Shaping a nanobody against a domain of a bacterial DNA polymerase

The starting design was a nanobody that sat with its CDR1 loop against the target, the NTPase domain-containing DNA polymerase III alpha subunit protein from Sulfurimonas. Every structure and binding outcome here was computed, and nothing was measured.

The target sequence: MSNKYHYKAYKEGLLQRMAIQGLREKIDPSDENYAEYEKVIKKEISTLEKIKFDGYMLLLADVVLVSREISGFVSCFGSIQNSLTAFVLDIVDVYEFDKNNFKNFTPFAKKPVVNILISSYANGGCVGYIKHKYPDLIKKVKKRTIIFNDDLIIKFIDLGIEIKVKETQE

The starting nanobody: QVQLVETGGGLVQPGGSLRLSCTASGFISKNYLATWYRQAPGKQRELVAVINSGGTYTNYTDSVRGRFTISRDNTKNMVYLQMNSLKPEDTAVYYCNVTRGLSWGQGTQVTVSS

Co-folded model of the target and the binder:
């Protein structure tokens, strides 16, 4: 099943251009591993294009950016946590790099789920933005969960003043 | 790799003050949500304070509101917790975090005792 956002992004090489620019902005070019980071990003993007997820990476970058403006903050995590591409596009805030074991990005074993932590008052605005901008990709909206066809699930999670740490570290 | 180093803990009398510092290094974006947690012996780790990247949003757990102040210096990539009017109940290991607990530092011990 084709995704019009995949075809537009792929034809224009947009994901790679944005990710390489993001790398230049985030990582000192004098870093001894800089060329390897570029190699990892390009390999990830090739994989994302093959599975037709490159358009959704751009969607996630847009949604996270707008959600940050509405909420005042976000924390985005889930299936894309281990993607250097997601880090350089400001989708996720941290990336666990191990220079002794460069990890290749692995295609998703199951439908990716991306959680976006936001302030409690921002839920309506964030969901509303997605419904307005990406209506053709939406299969279902259930409260704070948006299901994009058979391809992606986004869940908005309230930060609220009632957030509790559920478990002690063991 | 993300590394978190907490400093500034110590032994203090009730009513005293301490200032905790957190240094974060590694692949961390400028947009990160910074938090302080604490864990007393035999208890679950609990959220203490949170601050967004721009400093325009802060929040605190009720037991520290009005006594603790979270702040940050993005030019030095540092996060602080000013703790005033300390009580024995504040005794705990304090941890900073830049994501939902994906990586933890060693923490810094705060002990409030006469």
């Amino acid at each position: 099943m084709s995704n019009k956002y995949h075809y537009k992004a792929y034809k224009e090489g947009l994901l790679q251009r944005m990710a390489i620019q993001g790398l230049r902005e985030k990582i000192d070019p004098s870093d001894e591993n800089y060329a390897e980071y570029e190699k990892v990003i390009k390999k990830e993007i090739s994989t994302l294009e093959k599975i037709k997820f490159d358009g959704y990476m751009l969607l996630l970058a847009d949604v996270v950016l707008v959600s940050r403006e509405i909420s005042g903050f976000v924390s985005c995590f889930g299936s894309i946590q281990n993607s250097l591409t997601a880090f350089v596009l400001d989708i996720v805030d941290v990336y666990e790099f191990d220079k002794n074991n460069f990890k290749n990005f692995t295609p998703f074993a199951k439908k990716p789920v991306v959680n976006i932590l936001i302030s409690s008052y921002a839920n309506g605005g964030c969901v509303g933005y997605i419904k307005h901008k990406y209506p053709d990709l939406i299969k279902k909206v259930k409260k704070r969960t948006i299901i994009f066809n058979d391809d992606l699930i986004i869940k908005f999670i309230d930060l609220g003043i009632e957030i509790k740490v559920k478990e002690t570290q063991e | 790799q993300v590394q978190l180093v907490e400093t500034g803990g110590g032994l203090v009398q009730p009513g005293g003050s301490l200032r905790l510092s957190c240094t974060a290094s590694g692949f961390i974006s400028k947009n990160y949500l910074a938090t302080w947690y604490r864990q007393a012996p035999g208890k679950q780790r609990e959220l203490v304070a949170v601050i967004n990247s721009g400093g325009t949003y802060t929040n605190y757990t009720d037991s520290v509101r009005g006594r603790f102040t979270i702040s940050r210096d993005n030019t030095k990539n540092m996060v602080y917790l000013q703790m005033n009017s300390l009580k024995p109940e504040d005794t705990a290991v304090y941890y900073c975090n830049v994501t939902r607990g994906l990586s933890w530092g060693q923490g810094t011990q705060v002990t409030v005792s006469s």

Numbering runs sequentially along each chain, without an antibody scheme. The binder's Phe27 nestled among the target's Ile27, Tyr37, Leu84, Phe87, Tyr95 and Phe97. Binder Phe27 and Ser29 made backbone hydrogen bonds with target Tyr95 and Asp93. Binder Leu33, Asn52 and Tyr57 gathered around target Phe73, while CDR3 reached target Phe77, Gln81, Val94 and Leu117. Each round mutated the incumbent, the best design so far.

We began with F27E/N52L/R100G, a change that seemed to hurt predicted binding badly. No reliable pose emerged. The binder traded its Phe27 ring for a charge, lost the Asn52 amide that bonded to target Gly72, and shed Arg100. A carboxylate would plausibly suit Phe27's greasy surroundings poorly, but the mutations were not tested separately.

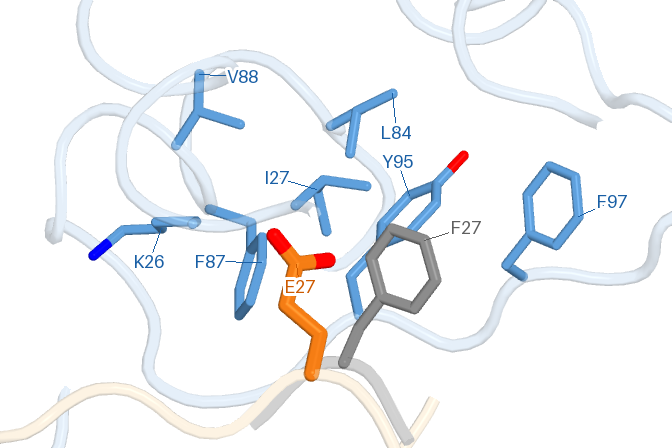
F27E overlaid on the earlier pose near target Ile27, Leu84, Phe87 and Tyr95, with the old side chain gray, the new one orange and target residues blue. These views use one predicted model apiece and draw its polar contacts as dashes; the text counts only contacts that most of the models share.

F27G/I28T, by the prediction, may have rendered the binder far less potent than the incumbent. Its position on the target became uncertain. Glycine removed the ring from the hydrophobic cluster, and threonine replaced an isoleucine that had touched target Val94, so lost nonpolar contact was a likely cause.

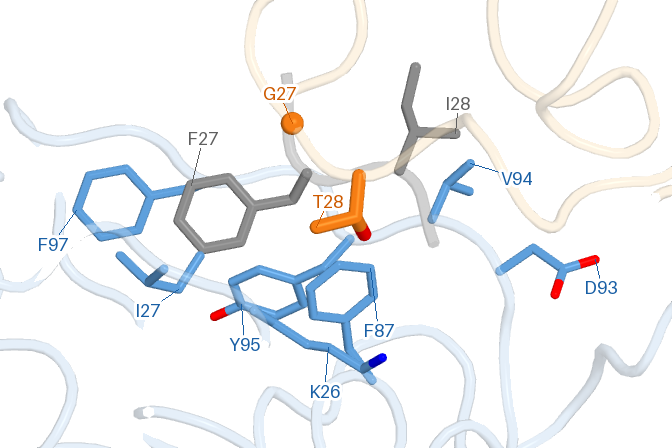
F27G/I28T overlaid on the earlier pose near target Phe87, Val94 and Tyr95.

N31Y/L33I was predicted to reduce affinity sharply. In CDR1, Asn31 had rested against target Arg68, and Leu33 against target Phe73. One mutation added a ring and the other merely moved a branch point, but without a dependable pose the contacts offered no explanation.

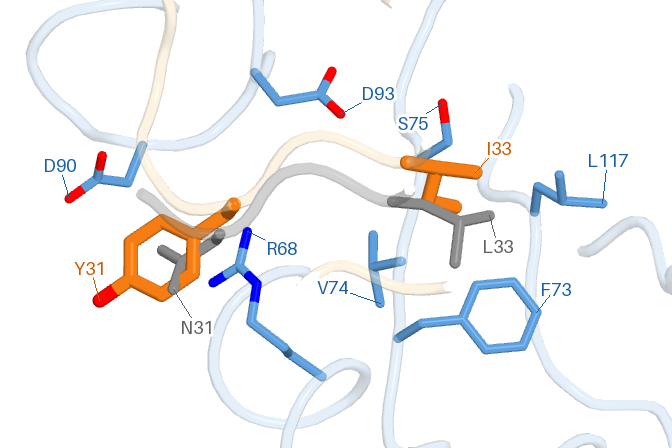
N31Y/L33I with target Arg68, Phe73 and Asp90.

The Y32N/Y57W variant probably bound much worse, according to the model. Binder Tyr32 had met target Asp93, and Tyr57 had spanned target Phe73 and Leu159. One side chain shrank as the other grew, and no convincing complex remained to show which mattered.

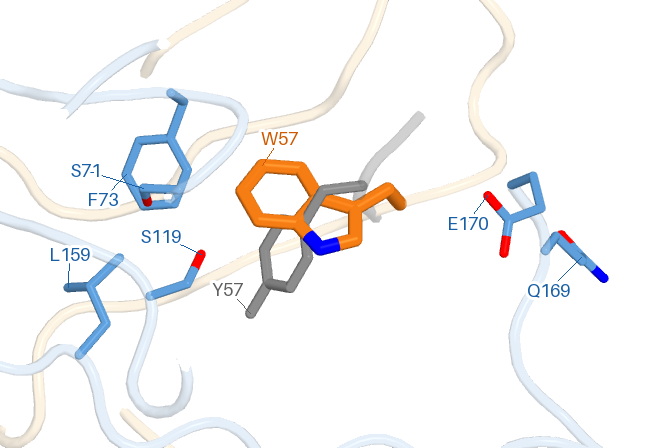
Y57W with target Phe73 and Leu159.

The N31Y/G101S change seemed to help predicted binding greatly. Binder Tyr31 kept the contact with target Arg68 and also reached Asp90, as a long ring with a polar tip could. In CDR3, Gly101 had made no lasting contact, whereas Ser101 touched target Val94 and hydrogen-bonded to Glu96. Binder Leu102 gained a backbone bond to Glu96 as Val2 lost one; Thr99 met target Ser75, and Phe27 let go of target Phe97. Since Tyr31 had also appeared in a losing pair, I would not credit it alone. This variant became the incumbent.

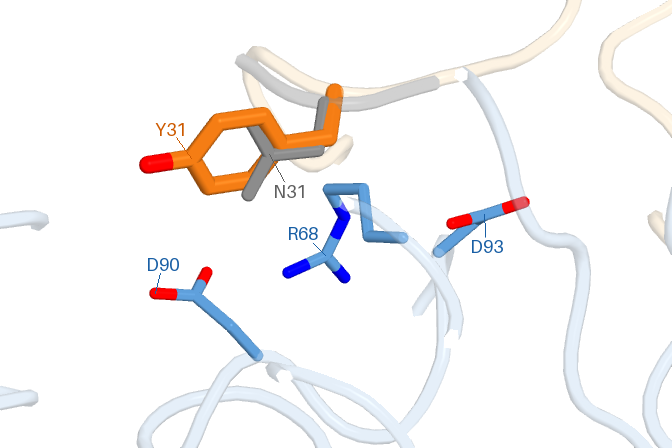
N31Y with target Arg68, Asp90 and Asp93.

F27W/I28F may have left the binder far less potent in the model. Trp27 kept the old contacts and regained target Phe97, while Phe28 pressed on target Val94, which Ile28 had only grazed. However, binder Val2 and Ser101 both lost Val94. Perhaps the larger rings displaced their neighbours.

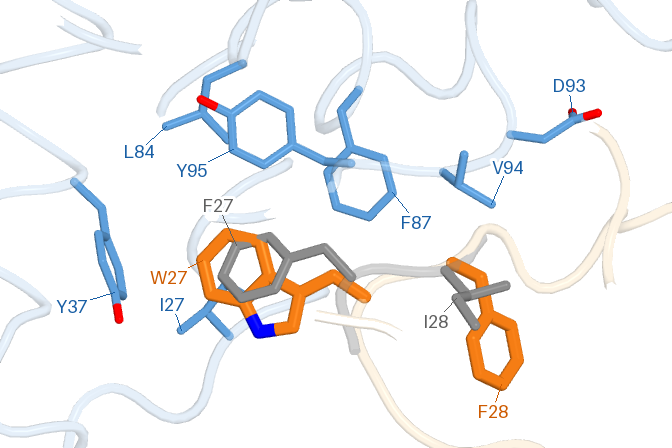
F27W/I28F with target Tyr37, Phe87, Val94 and Tyr95.

S29D/L102D was predicted to cut affinity steeply, and it yielded no trustworthy pose. Binder Ser29 had bonded through its backbone to target Asp93, and Leu102 likewise to Glu96. Each mutation put an acid beside an acid, so repulsion was a reasonable inference.

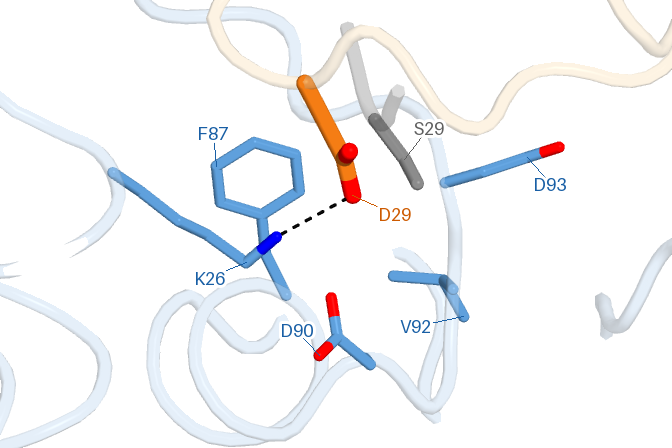
S29D with target Asp90, Val92 and Asp93.

The Y31G/R100W variant probably bound far worse, as computed, with no settled placement. Glycine gave up the ring lying against target Arg68 and Asp90, while a rigid indole replaced the flexible arginine beside target Phe77. Either could have been responsible.

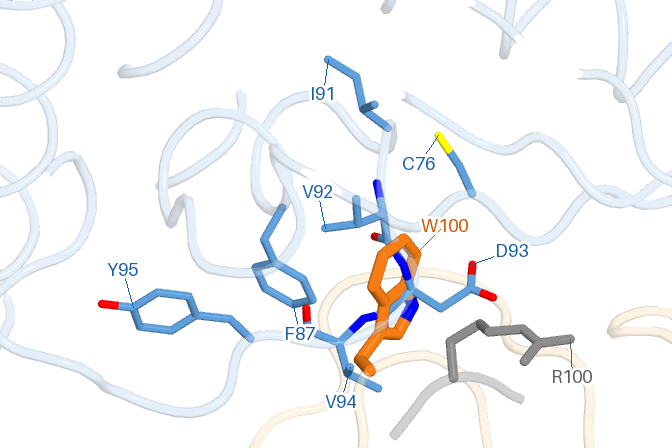
R100W overlaid on the earlier pose near target Cys76, Phe87 and Val94.

The F27W/Y32H/R100L change seemed very damaging to predicted binding, and the model could not place it reliably. Binder Tyr32 had only brushed target Asp93, and Arg100 had touched Phe77. Tryptophan had now appeared twice at position 27 in poor variants, hinting at a size limit, though never on its own.

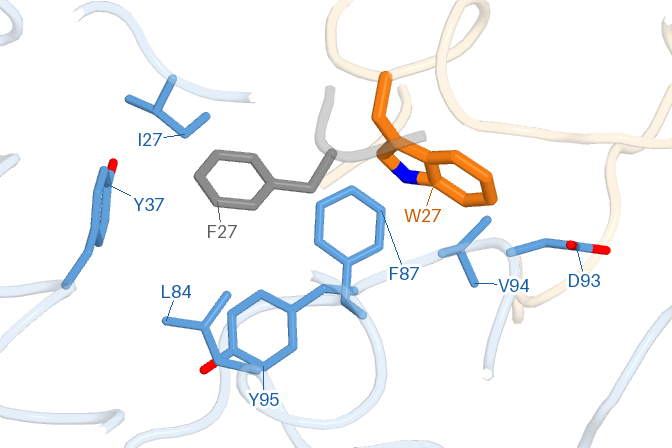
F27W overlaid on the earlier pose near target Ile27, Tyr37 and Phe87.

Y31R/R100N/L102E may have made the binder much less potent, the prediction suggested. Binder Arg31 formed a salt bridge with target Asp90 but also lay close to the like charge of Arg68. Asn100 kept target Phe77 and hydrogen-bonded to Ser75. Glu102 lost the backbone bond to target Glu96, while binder Thr99 and Ser101 lost Ser75 and Val94, respectively. Apparently the new polar bonds did not repay the lost contacts and unfavourable charges.

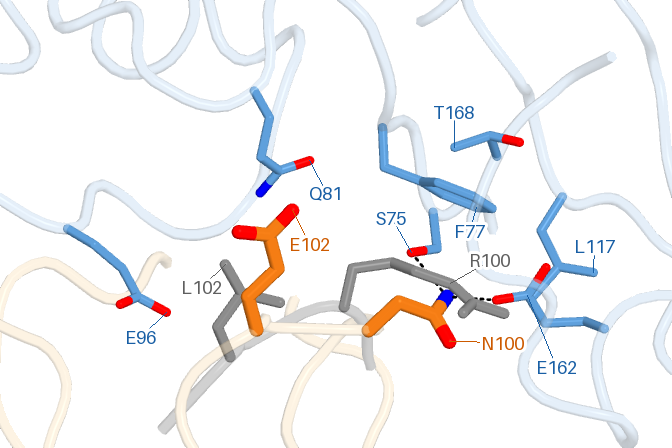
R100N/L102E with target Ser75, Phe77 and Glu96.

I28W/Y31D/S103A was predicted to lower affinity greatly, leaving the pose unresolved. It added bulk where binder Ile28 had skimmed target Phe87, Asp93 and Val94, put an acid near Asp90, and removed the hydroxyl from Ser103, a hydrogen-bond partner of target Glu96. Each was a plausible liability.

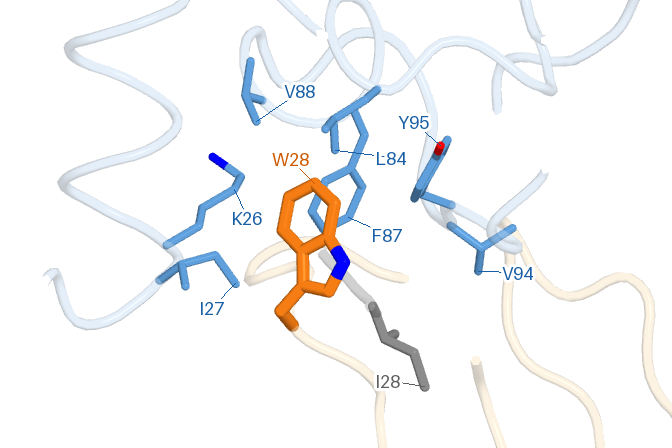
I28W overlaid on the earlier pose near target Leu84, Phe87 and Val94.

The Y32P/R100S variant probably bound much more weakly in the model, which found no secure pose. Serine shortened the binder side chain that had reached target Phe77. Tyr32 had hardly contacted target Asp93, but proline restricts the backbone and might have distorted CDR1.

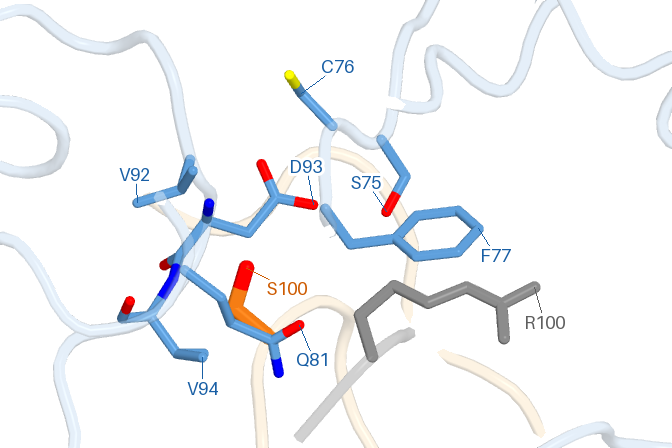
R100S overlaid on the earlier pose near target Ser75, Phe77 and Gln81.

The T99L/L102S change seemed to help predicted binding. Binder Ser102 kept the backbone bond to target Glu96 and added a side-chain hydrogen bond, consistent with a small hydroxyl suiting that carboxylate. Leu99 only grazed target Ser75, Leu117 and Leu159, where threonine had rested on Ser75. Binder Ser29 gained a hydrogen bond to Asp93, although Ser101 lost Val94. The extra bonds may explain the gain, and both mutations joined the incumbent.

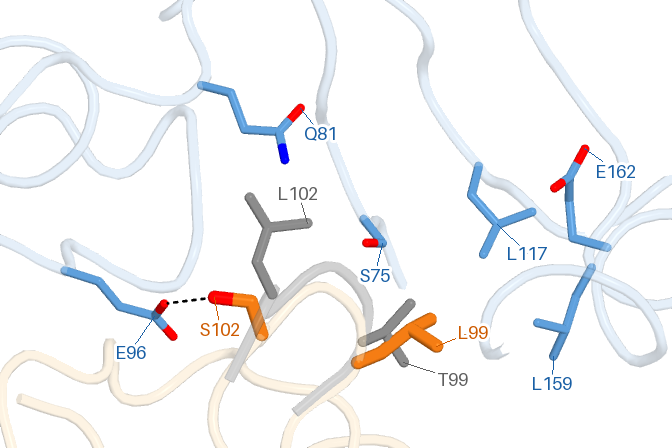
T99L/L102S with target Ser75, Glu96, Leu117 and Leu159.

A34M/Y57D may have rendered the binder far less potent, judging by the prediction. No dependable complex formed. Aspartate replaced the ring against target Phe73 and Leu159. Binder Ala34 had no steady target contact, so methionine might have disturbed the nanobody's own packing, though the pair could not establish that.

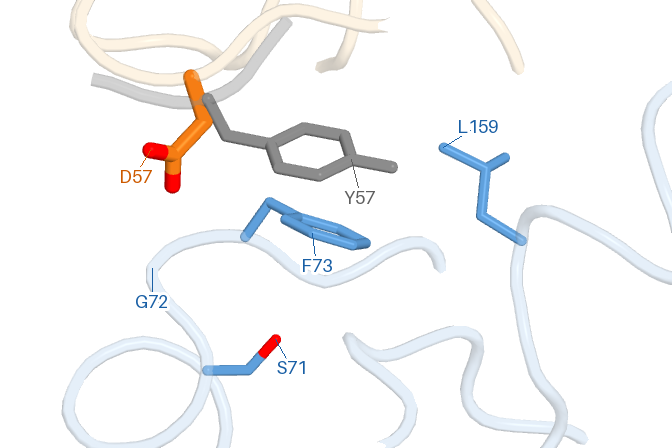
Y57D overlaid on the earlier pose near target Gly72, Phe73 and Leu159.

N52R/Y57R/S102N was predicted to weaken affinity severely, again without a credible pose. Two long, positive side chains entered CDR2 beside target Phe73, one replacing the asparagine that bonded to target Gly72. The binder also lost its Ser102 hydroxyl at target Glu96. Disruption at either patch could have accounted for the result.

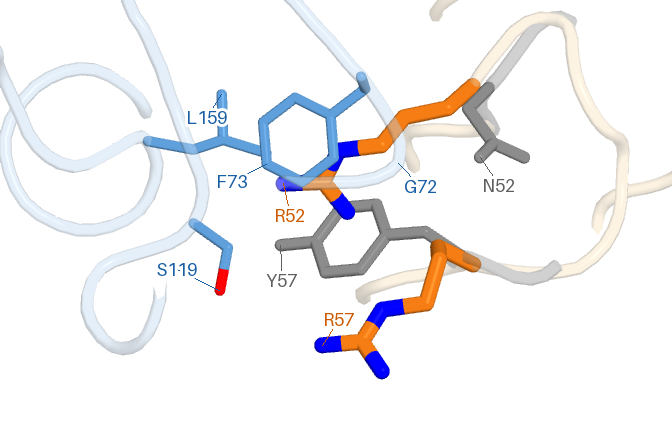
N52R/Y57R overlaid on the earlier pose near target Gly72, Phe73 and Leu159.

The Y31Q/Y32R variant probably bound far worse, as modelled. It removed the binder rings that touched target Arg68, Asp90 and Asp93. Arginine might have been expected to suit Asp93, but no reliable pose supported such a pairing.

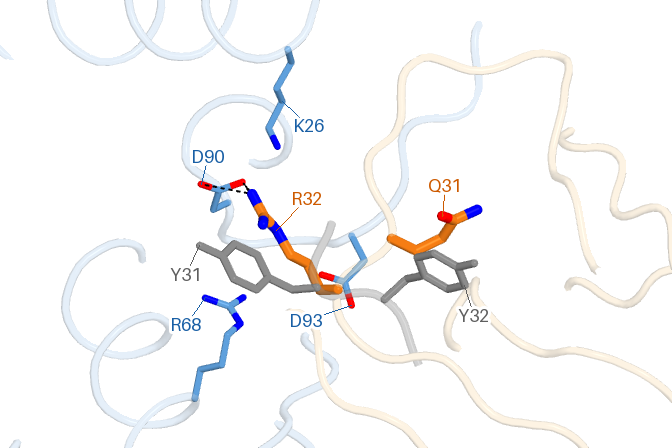
Y31Q/Y32R with target Arg68, Asp90 and Asp93.

The L33I/Y57D/R100G change seemed to improve predicted binding, and it became the incumbent. Binder Ile33 and Asp57 both stayed against target Phe73, although the Leu159 contact disappeared. Gly100 gave up target Phe77 and only skimmed Gln81, Val94 and Glu96, but it removed a positive charge near target Lys166. Binder Val50 gained Phe73 and Asn52 settled against Gly72, while Tyr32 lost Asp93. Relieved repulsion and a closer CDR2 fit may have contributed. Each of these mutations had appeared earlier in a losing combination, so those losses had not ruled them out.

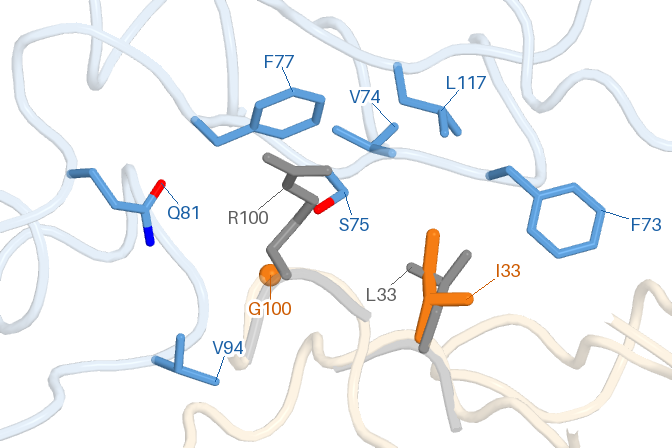
L33I/R100G with target Phe73, Phe77, Gln81 and Val94.

That design was the best overall. It carried N31Y/L33I/Y57D/T99L/R100G/G101S/L102S, had a confidently modelled interface, and was predicted to bind far better than the start.

Its sequence: QVQLVETGGGLVQPGGSLRLSCTASGFISKYYIATWYRQAPGKQRELVAVINSGGTDTNYTDSVRGRFTISRDNTKNMVYLQMNSLKPEDTAVYYCNVLGSSSWGQGTQVTVSS

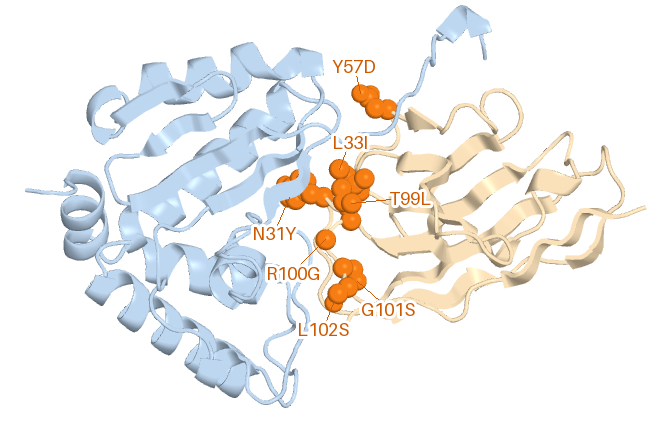
The whole final complex, with the target pale blue, the binder pale orange and side chains that differ from the start as orange spheres.

So what did this target want? Remembering that mutations always came in groups, the predictions favoured phenylalanine at binder position 27, among target Ile27, Tyr37, Leu84, Phe87 and Tyr95, with backbone bonds from positions 27 and 29 to Tyr95 and Asp93. They favoured tyrosine at 31 across target Arg68 and Asp90, and small hydroxyls facing acids: binder Ser29 at Asp93, and Ser101, Ser102 and Ser103 at Glu96. Around target Phe73 they favoured aliphatic Ile33 and Val50, with Asn52 bonding to the Gly72 backbone. Binder Val2 and Val98 supplied nonpolar contact with target Val94. Position 57 did not need a ring, nor position 100 a side chain.

The predictions went against combinations that shrank, charged or enlarged binder position 27, put bulky rings at 28, replaced Tyr31, Tyr32 or Asn52, or set acids beside target Asp90, Asp93 and Glu96.